Interviewer: The starting design is a 64-residue minibinder against a Uma2 family endonuclease from Asanoa.

Target: MTTPYSVDALFDMPDDGNRREIFNGSLLVTPPPPLPHAVATANLRDRLYDQAPRHLRVVEGVGVYANEHNYFIPDLVVLPQEVLKGNAPGARPYETLLVVEVVSPSNASNDLVIKRDYYARFKIPEYWIADRRDQSLTILHLGNDDRYADRAVLHPGDVWRSNFPFPLRIDPAEIF

Starting binder: SELEDLKEQIKFTKKYIKWFPEDFEDFVKRDPDVTKEDFESFIEDHEELIELLENFIKKYEKAQ

This is the structural model for those sequences.
């Protein structure tokens, strides 16, 4: 039986450029994303940032520290600016309003299944999946059964309007 | 604990929605198509989140 990984153990590891996440004590190591992933992430960040009120930030690569055995690094996080002024190893799930994952063919199962379950478990209010395989954007809202409910699935040319986490409009054509 | 995290999330959400009226003027400068009704709907959406979290607290306390 292997000892569960903790956040403390994670931060003692050498920085080799890989992303390290912990799901219920299990370590997931992923290499830096390829250029199309990074471009999609930046495009979505820019679209959200342009529309966000000044007290919110849309940031890339912020850790989300749920507890000692659960540490996530969503591609994007929307959170209040004040959270970023502290010394914490990451934002708490209750400090986040929206998390986004950009999915590639090589890791789609992990992002769609594992993270969907864990983000809902820790009560992150909204989760978006930007899937490069079909250029879709899936909008998930936290439901009353500890699971996300699909609010919408959008394709290029579909304009989504929402007032959570702030008044915003998005078309997947702007991301991909 | 999960109960403490839920209480913190409710507190955080209540604090957060108090900031939006102060941001409305600056926000409209960026996107003049945003209406007062959009901001009212934003508030309602966050109040619904608070209700959802309160229901989770009730479920957690009932299971104790």
């Amino acid at each position: 039986m292997t000892t569960p990984y903790s956040v403390d153990a994670l931060f003692d590891m050498p920085d080799d450029g890989n992303r390290r996440e912990i799901f219920n004590g299990s370590l997931l190591v992923t290499p830096p994303p390829p250029l199309p992933h990074a471009v999609a992430t930046a495009n979505l960040r820019d679209r959200l940032y342009d529309q966000a009120p000044r007290h919110l930030r849309v940031v890339e690569g912020v850790g989300v520290y749920a507890n000692e055995h659960n540490y996530f690094i969503p591609d994007l996080v929307v959170l209040p600016q004040e959270v970023l002024k502290g010394n914490a190893p990451g934002a708490r799930p209750y400090e986040t309003l929206l998390v986004v994952e950009v999915v590639s063919p090589s890791n789609a199962s992990n992002d769609l299944v594992i993270k969907r379950d864990y983000y809902a478990r820790f009560k992150i209010p909204e989760y978006w999946i930007a899937d490069r395989r079909d250029q879709s954007l899936t909008i998930l809202h936290l439901g009353n059964d500890d699971r996300y409910a699909d609010r919408a699935v959008l394709h290029p040319g579909d304009v989504w309007r929402s007032n959570f986490p702030f008044p915003l409009r998005i078309d997947p054509a702007e991301i991909f | 604990s999960e109960l403490e995290d839920l209480k913190e999330q409710i507190k955080f959400t209540k604090k957060y929605i108090k900031w939006f009226p102060e941001d409305f003027e600056d926000f409209v400068k960026r996107d003049p198509d945003v209406t007062k009704e959009d901001f009212e709907s934003f508030i309602e959406d966050h109040e619904e989140l608070i209700e959802l979290l309160e229901n989770f607290i009730k479920k957690y306390e009932k299971a104790q």

How does it sit?

Designer: All structures and binding outcomes here are computed, not measured. The binder lays two helices across a largely loop-built surface. On the first, F12 and Y16 cover the region around the target's L56, P80 and L97, while D23 and D26 pair with its R54. The second follows the target's N163 to P167 loop, then brings L52 and F56 against the stretch from target L142 to D146.

Interviewer: The first round combines F39Y and L52F. Binder F39 rests on target P167, and L52 on target L142, G143 and N144. Does this variant enhance binding?

Designer: No, it sharply reduces predicted binding, so the start remains our working design. No reliable bound arrangement emerges, leaving no contacts to explain the loss. Both side chains grow, so crowding is possible at either site.

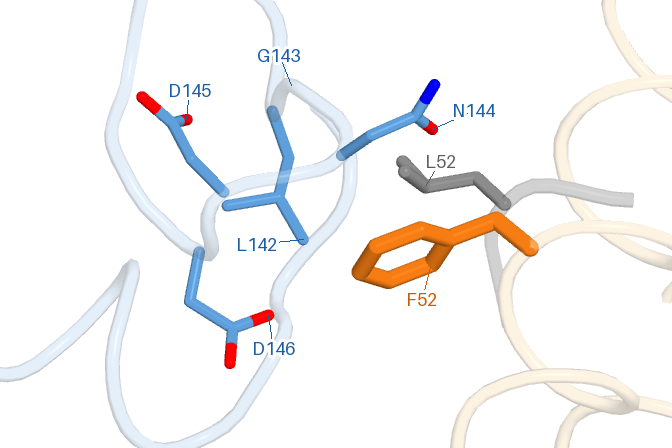
Binder L52F beside target L142 to D146, with the old side chain gray, the new one orange and target residues blue. In every panel, a dashed line is a polar contact in that particular model; some don't hold up in repeat predictions, and the text doesn't count them.

Interviewer: D31, in the binder's connecting loop, has no lasting target contact. Could D31H weaken the interaction?

Designer: Unlikely; it should strengthen it, and H31 enters the working design. Histidine hydrogen-bonds to the target's D50 backbone and lies against Q51. That foothold may outweigh the accompanying losses, including binder D23's salt bridge to target R54.

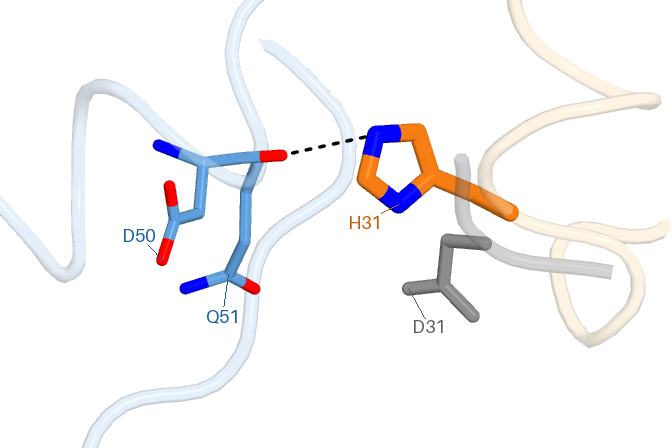
D31H beside target D50 and Q51.

Interviewer: Binder E8 touches target Y94, while R30 lies against the target's similarly charged R54. Any binding penalty from E8D with R30Q?

Designer: Yes, a predicted penalty, so neither stays. D8 still reaches Y94, but Q30 has no stable partner. Losing arginine's packing may cost more than relieving repulsion gains, though the shorter D8 could contribute.

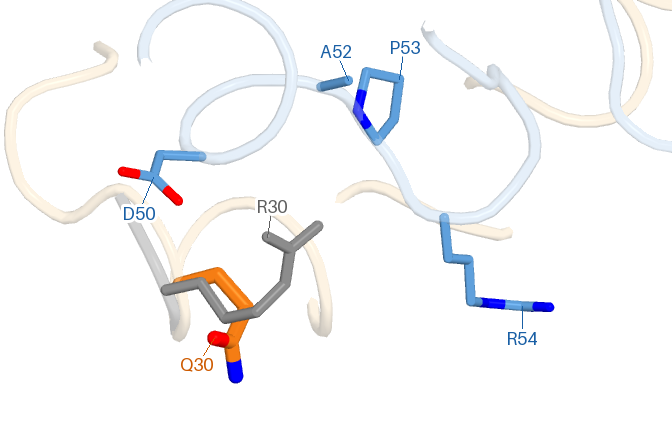
R30Q near target D50, A52, P53 and R54.

Interviewer: Binder Q9 touches target Y94 and hydrogen-bonds to the K123 backbone. Y16 meets target H55, L56 and L97 and bonds to the P165 backbone. In what direction, if any, would Q9H with Y16W move binding?

Designer: No direction; the prediction stays put, and we keep neither. H9 trades its hydrogen bond for packing on target K123 and P125. W16 exchanges target H55 for P53 and retains the rest, suggesting another large aromatic can serve here.

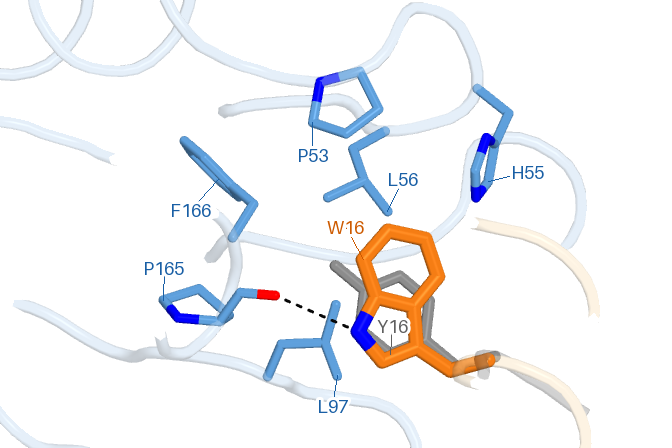
Y16W among target P53, H55, L56, L97 and P165.

Interviewer: Binder F12 sits on target P80, E95 and L97, and F20 on target P53, H55 and P167. Does F12L with F20W enhance binding?

Designer: No, predicted binding is essentially unaltered, and the pair is set aside. L12 contacts target Y94 and E95, while W20 keeps the same partners. Both remain hydrophobic, which may explain the tolerance.

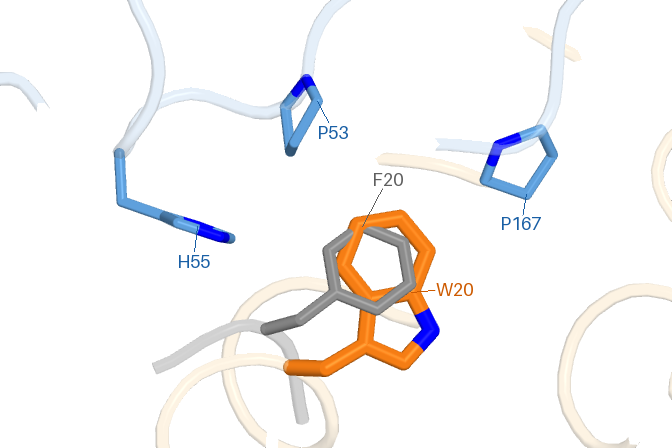
F20W beside target P53, H55 and P167.

Interviewer: Binder K7, on the first helix, has no regular target partner. Could K7E weaken the interaction?

Designer: Unlikely; it should stay similar. Glutamate finds no partner either, so the charge reversal is probably too remote to matter. K7 stays.

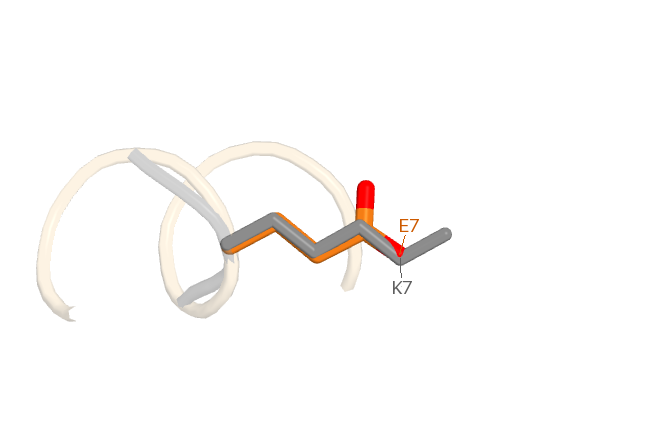
K7E, with no target residue close enough to draw.

Interviewer: Back to binder F12, against target P80, E95 and L97. Any penalty from F12S?

Designer: Yes, a large predicted penalty, so it is dropped. Serine only grazes target Y94. As a lone substitution, this is good evidence that the patch needs nonpolar bulk, which a small polar side chain cannot supply.

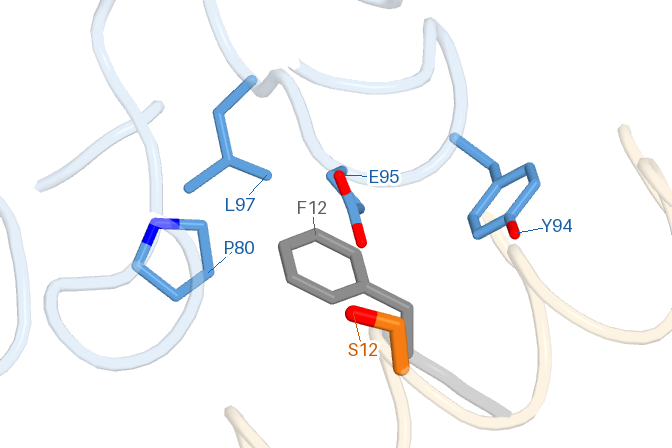
F12S near target P80, Y94, E95 and L97.

Interviewer: Binder D26 forms a salt bridge with target R54, and F56 covers target K123, L142, N144 and D146. Which way would D26E with F56S move binding?

Designer: Neither way appreciably, by prediction, so the working design stands. E26 preserves the bridge, while S56 merely brushes K123 and D146. The ring may contribute less than its contacts suggest, unless E26 compensates.

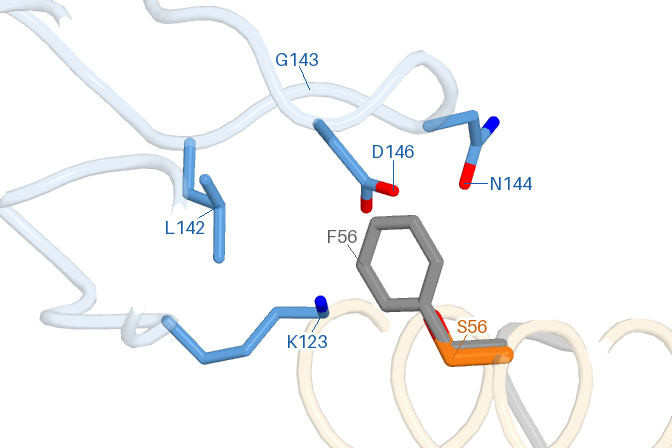
F56S near target K123, L142, N144 and D146.

Interviewer: Binder F12 still lies on target P80, E95 and L97, and D38 pairs with target R161. Does F12Y with D38Q enhance binding?

Designer: No, modelled binding falls steeply, and both are discarded. Y12 touches target Y94 and hydrogen-bonds to E95, while Q38 loses the salt bridge and makes only glancing contacts. Burying a hydroxyl or removing the charge could be responsible; this round cannot separate them.

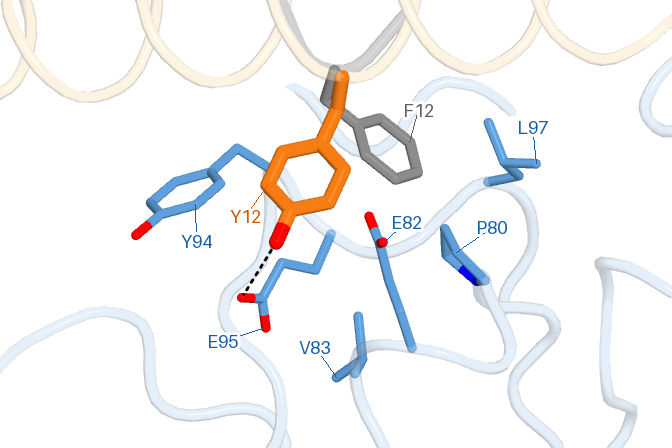
F12Y among target P80, Y94, E95 and L97.

Interviewer: Binder Q9 meets target Y94 and the K123 backbone, and F42 rests on target P165 and F166. Could Q9I with F42A weaken the interaction?

Designer: Yes, it likely weakens it greatly, so neither is kept. I9 touches both partners, but its side chain cannot hydrogen-bond. A42 meets target N163 and P167 instead, and binder D5 loses its bridge to target R92. Lost polar anchoring and lost aromatic bulk are both plausible causes.

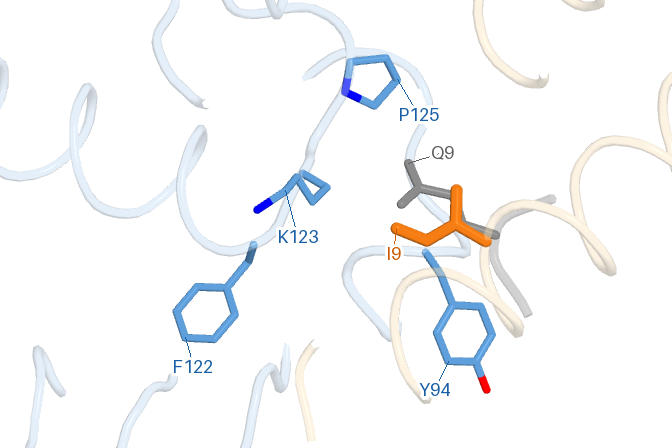
Q9I beside target Y94, F122, K123 and P125.

Interviewer: This round pairs F12L, at the target's P80, E95 and L97 patch, with F27L, where the ring contacts target P53 and P167. Any penalty?

Designer: None; it's a predicted bonus, and both join the working design. L12 meets target Y94 and E95, and L27 keeps P53. Binder D23 now reaches P53 too, while R30 hydrogen-bonds to the target's D50 backbone. Smaller hydrophobic residues may let the helix settle differently, though some contacts are lost and neither substitution earns sole credit.

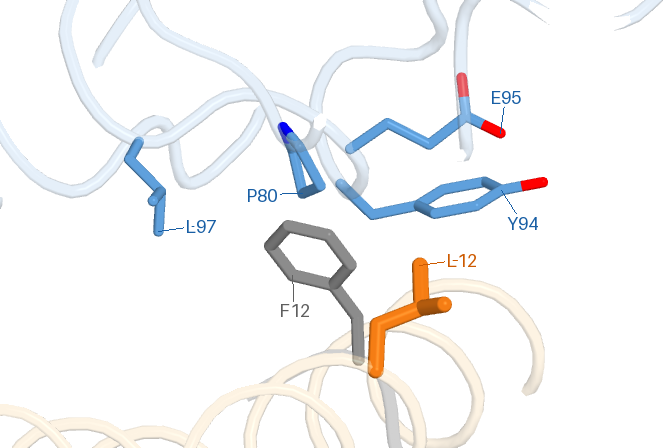
F12L near target P80, Y94, E95 and L97.

Interviewer: Binder L27 touches target P53, and S41 touches target N163. In what direction would L27T with S41W move binding?

Designer: Downward in the prediction, so we retain L27 and S41. T27 scarcely reaches P53, and W41 finds nothing beyond N163. Poorer nonpolar packing at 27 may be the cost, despite new salt bridges elsewhere, but tryptophan could share the blame.

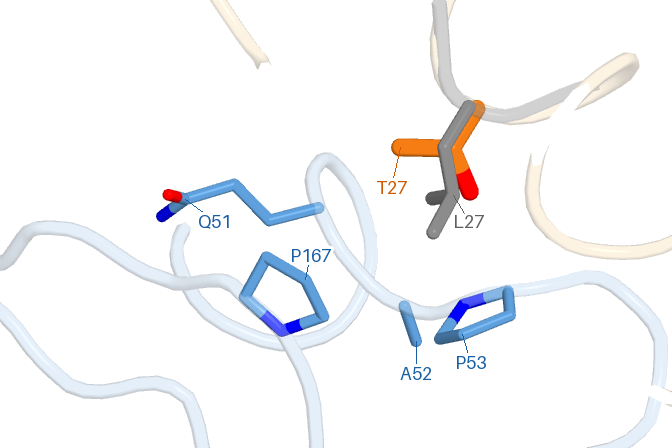
L27T near target Q51, A52, P53 and P167.

Interviewer: Binder Y16 now lies on target P80 and L97, and L52 on target L142 and N144. Does Y16N with L52A enhance binding?

Designer: No, it greatly reduces expected binding, and both are rejected. N16 only skims its surroundings, and A52 hardly reaches N144. Each helix gives up packing, which probably explains the drop, in unknown shares.

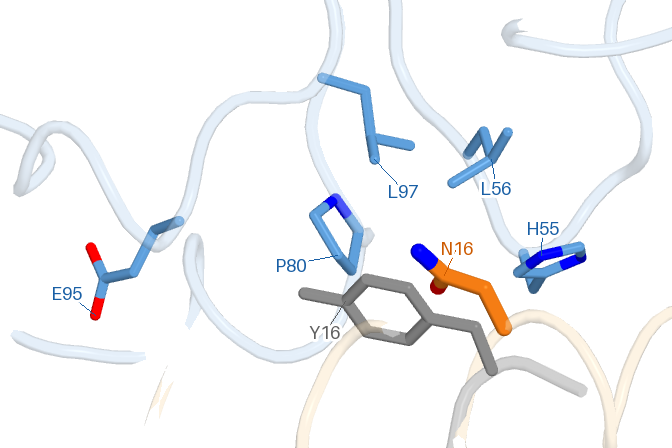
Y16N among target H55, L56, P80, E95 and L97.

Interviewer: Binder F20 currently has no persistent contact, and D45 touches target F164. Could F20W with D45E weaken the interaction?

Designer: Unlikely; it should strengthen it, and both enter the working design. W20 reaches target P167, and E45 spans N163 and F164, although binder L27 leaves target P53. Greater reach toward this loop may help at either position.

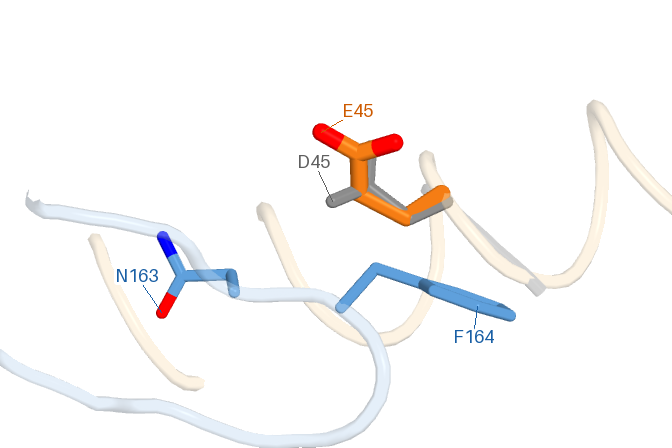
D45E beside target N163 and F164.

Interviewer: V34, in the binder's loop, rests on target P167. Any penalty from V34W?

Designer: None predicted, and no bonus either, so valine stays. Tryptophan extends to target L168 and R169, but binder H31 loses target D50, and binder D33 loses its bridge to R169. The gains and losses may cancel.

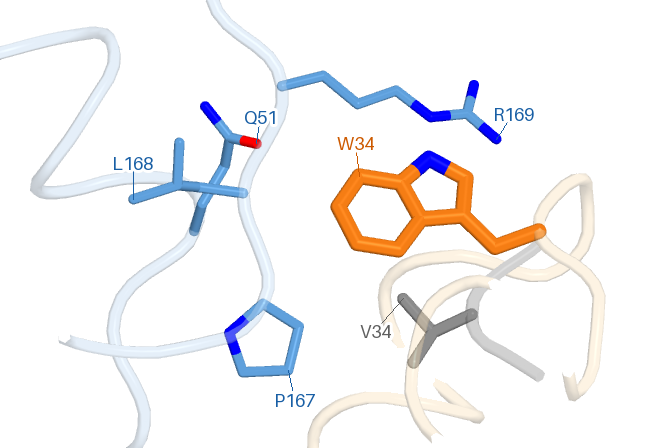
V34W near target Q51, P167, L168 and R169, with the old binder laid onto the new pose.

Interviewer: S1, at the binder's tip, has no stable contact. Which way, if any, would S1N move binding?

Designer: It should stay put, and we keep serine. Asparagine also finds no partner, presumably because this end lies outside the interface.

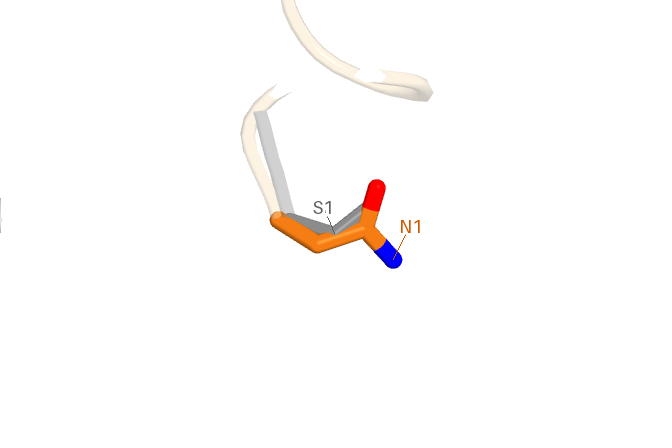
S1N, with no target residue near enough to show.

Interviewer: Binder N55 just brushes target N144. Does N55F enhance binding?

Designer: No, computed binding is about the same, so N55 remains. The ring settles against N144, while binder K59 swaps its bond to that residue's backbone for a salt bridge with target D146. This polar edge probably offers a hydrophobic ring little reward.

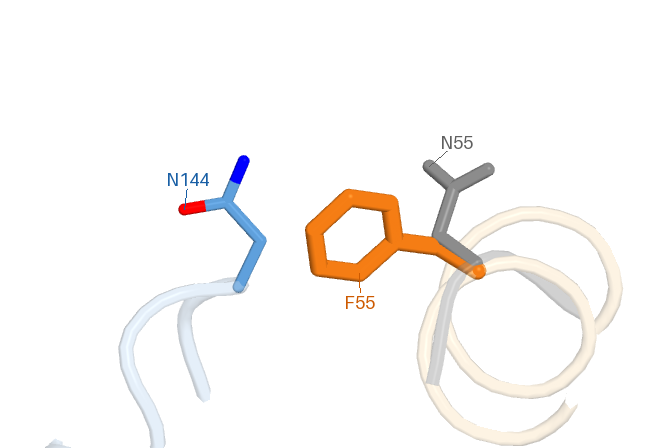
N55F beside target N144.

Interviewer: Binder H31 lies against target D50 and bonds to its backbone. Could H31D weaken the interaction?

Designer: Unlikely; it should stay similar, and H31 is retained. Aspartate now forms a salt bridge with target R169, which it lacked at the start. That may replace histidine's contribution, so the earlier advantage seems to depend on the surrounding design.

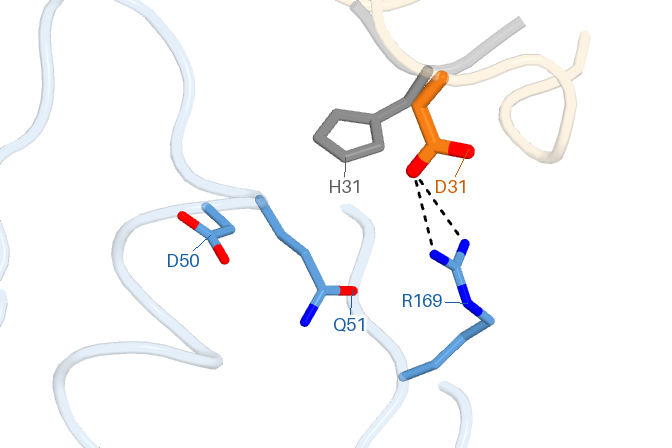
H31D near target D50, Q51 and R169.

Interviewer: Binder W19 covers target H55, P80 and E82, and H31 still holds target D50. Any penalty from W19H with H31Y?

Designer: Yes, a heavy predicted penalty, so neither is adopted. H19 keeps only H55, and Y31 touches target Q51 without the D50 bond. Since aspartate is tolerated without that bond, I suspect the smaller ring at 19, but tyrosine's bulk could also hurt.

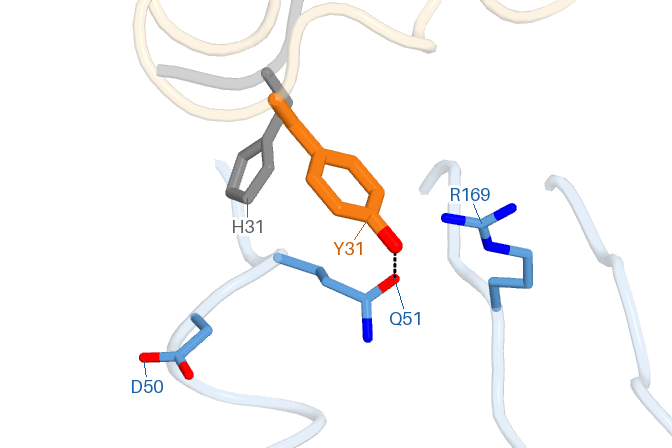
H31Y near target D50, Q51 and R169.

Interviewer: Which design comes out best overall?

Designer: The one carrying F12L, F20W, F27L, D31H and D45E. It is predicted to bind far better than the start, with a confidently modelled interface.

Its sequence: SELEDLKEQIKLTKKYIKWWPEDFEDLVKRHPDVTKEDFESFIEEHEELIELLENFIKKYEKAQ

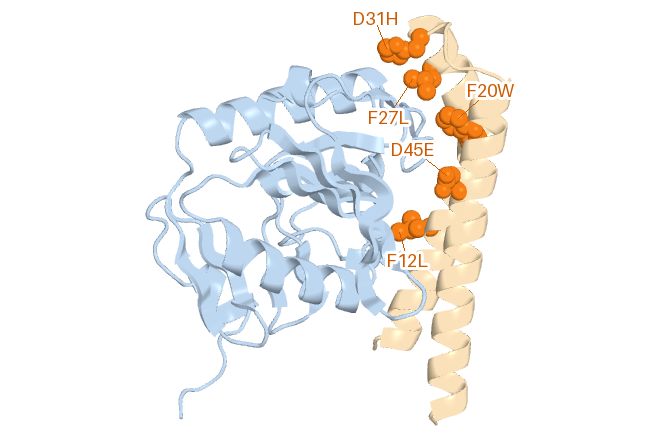
The whole final complex, with the target pale blue, the binder pale orange and side chains that differ from the start as orange spheres.

Interviewer: What does this target want from a binder?

Designer: The predictions favor hydrophobic coverage around the target's P80, E95 and L97: leucine or phenylalanine at binder position 12, tyrosine or tryptophan at 16, and tryptophan at 19. Along the target's N163 to P167 loop, they favor binder W20, L27, F42 and E45, with L52 farther along against target L142. Around that core, they favor polar anchors: binder Q9, R30 and H31 bonding to target backbone, and an acid at 26 facing target R54.

They disfavor serine at 12 most clearly. Shrinking 16, 19, 42 or 52, putting threonine at 27, or introducing Y12, Y39 or F52 also looks risky, though that evidence comes from paired substitutions. Extra bulk at 34 or 55 adds contacts without improving predicted binding, so judge each new contact alongside whatever it displaces.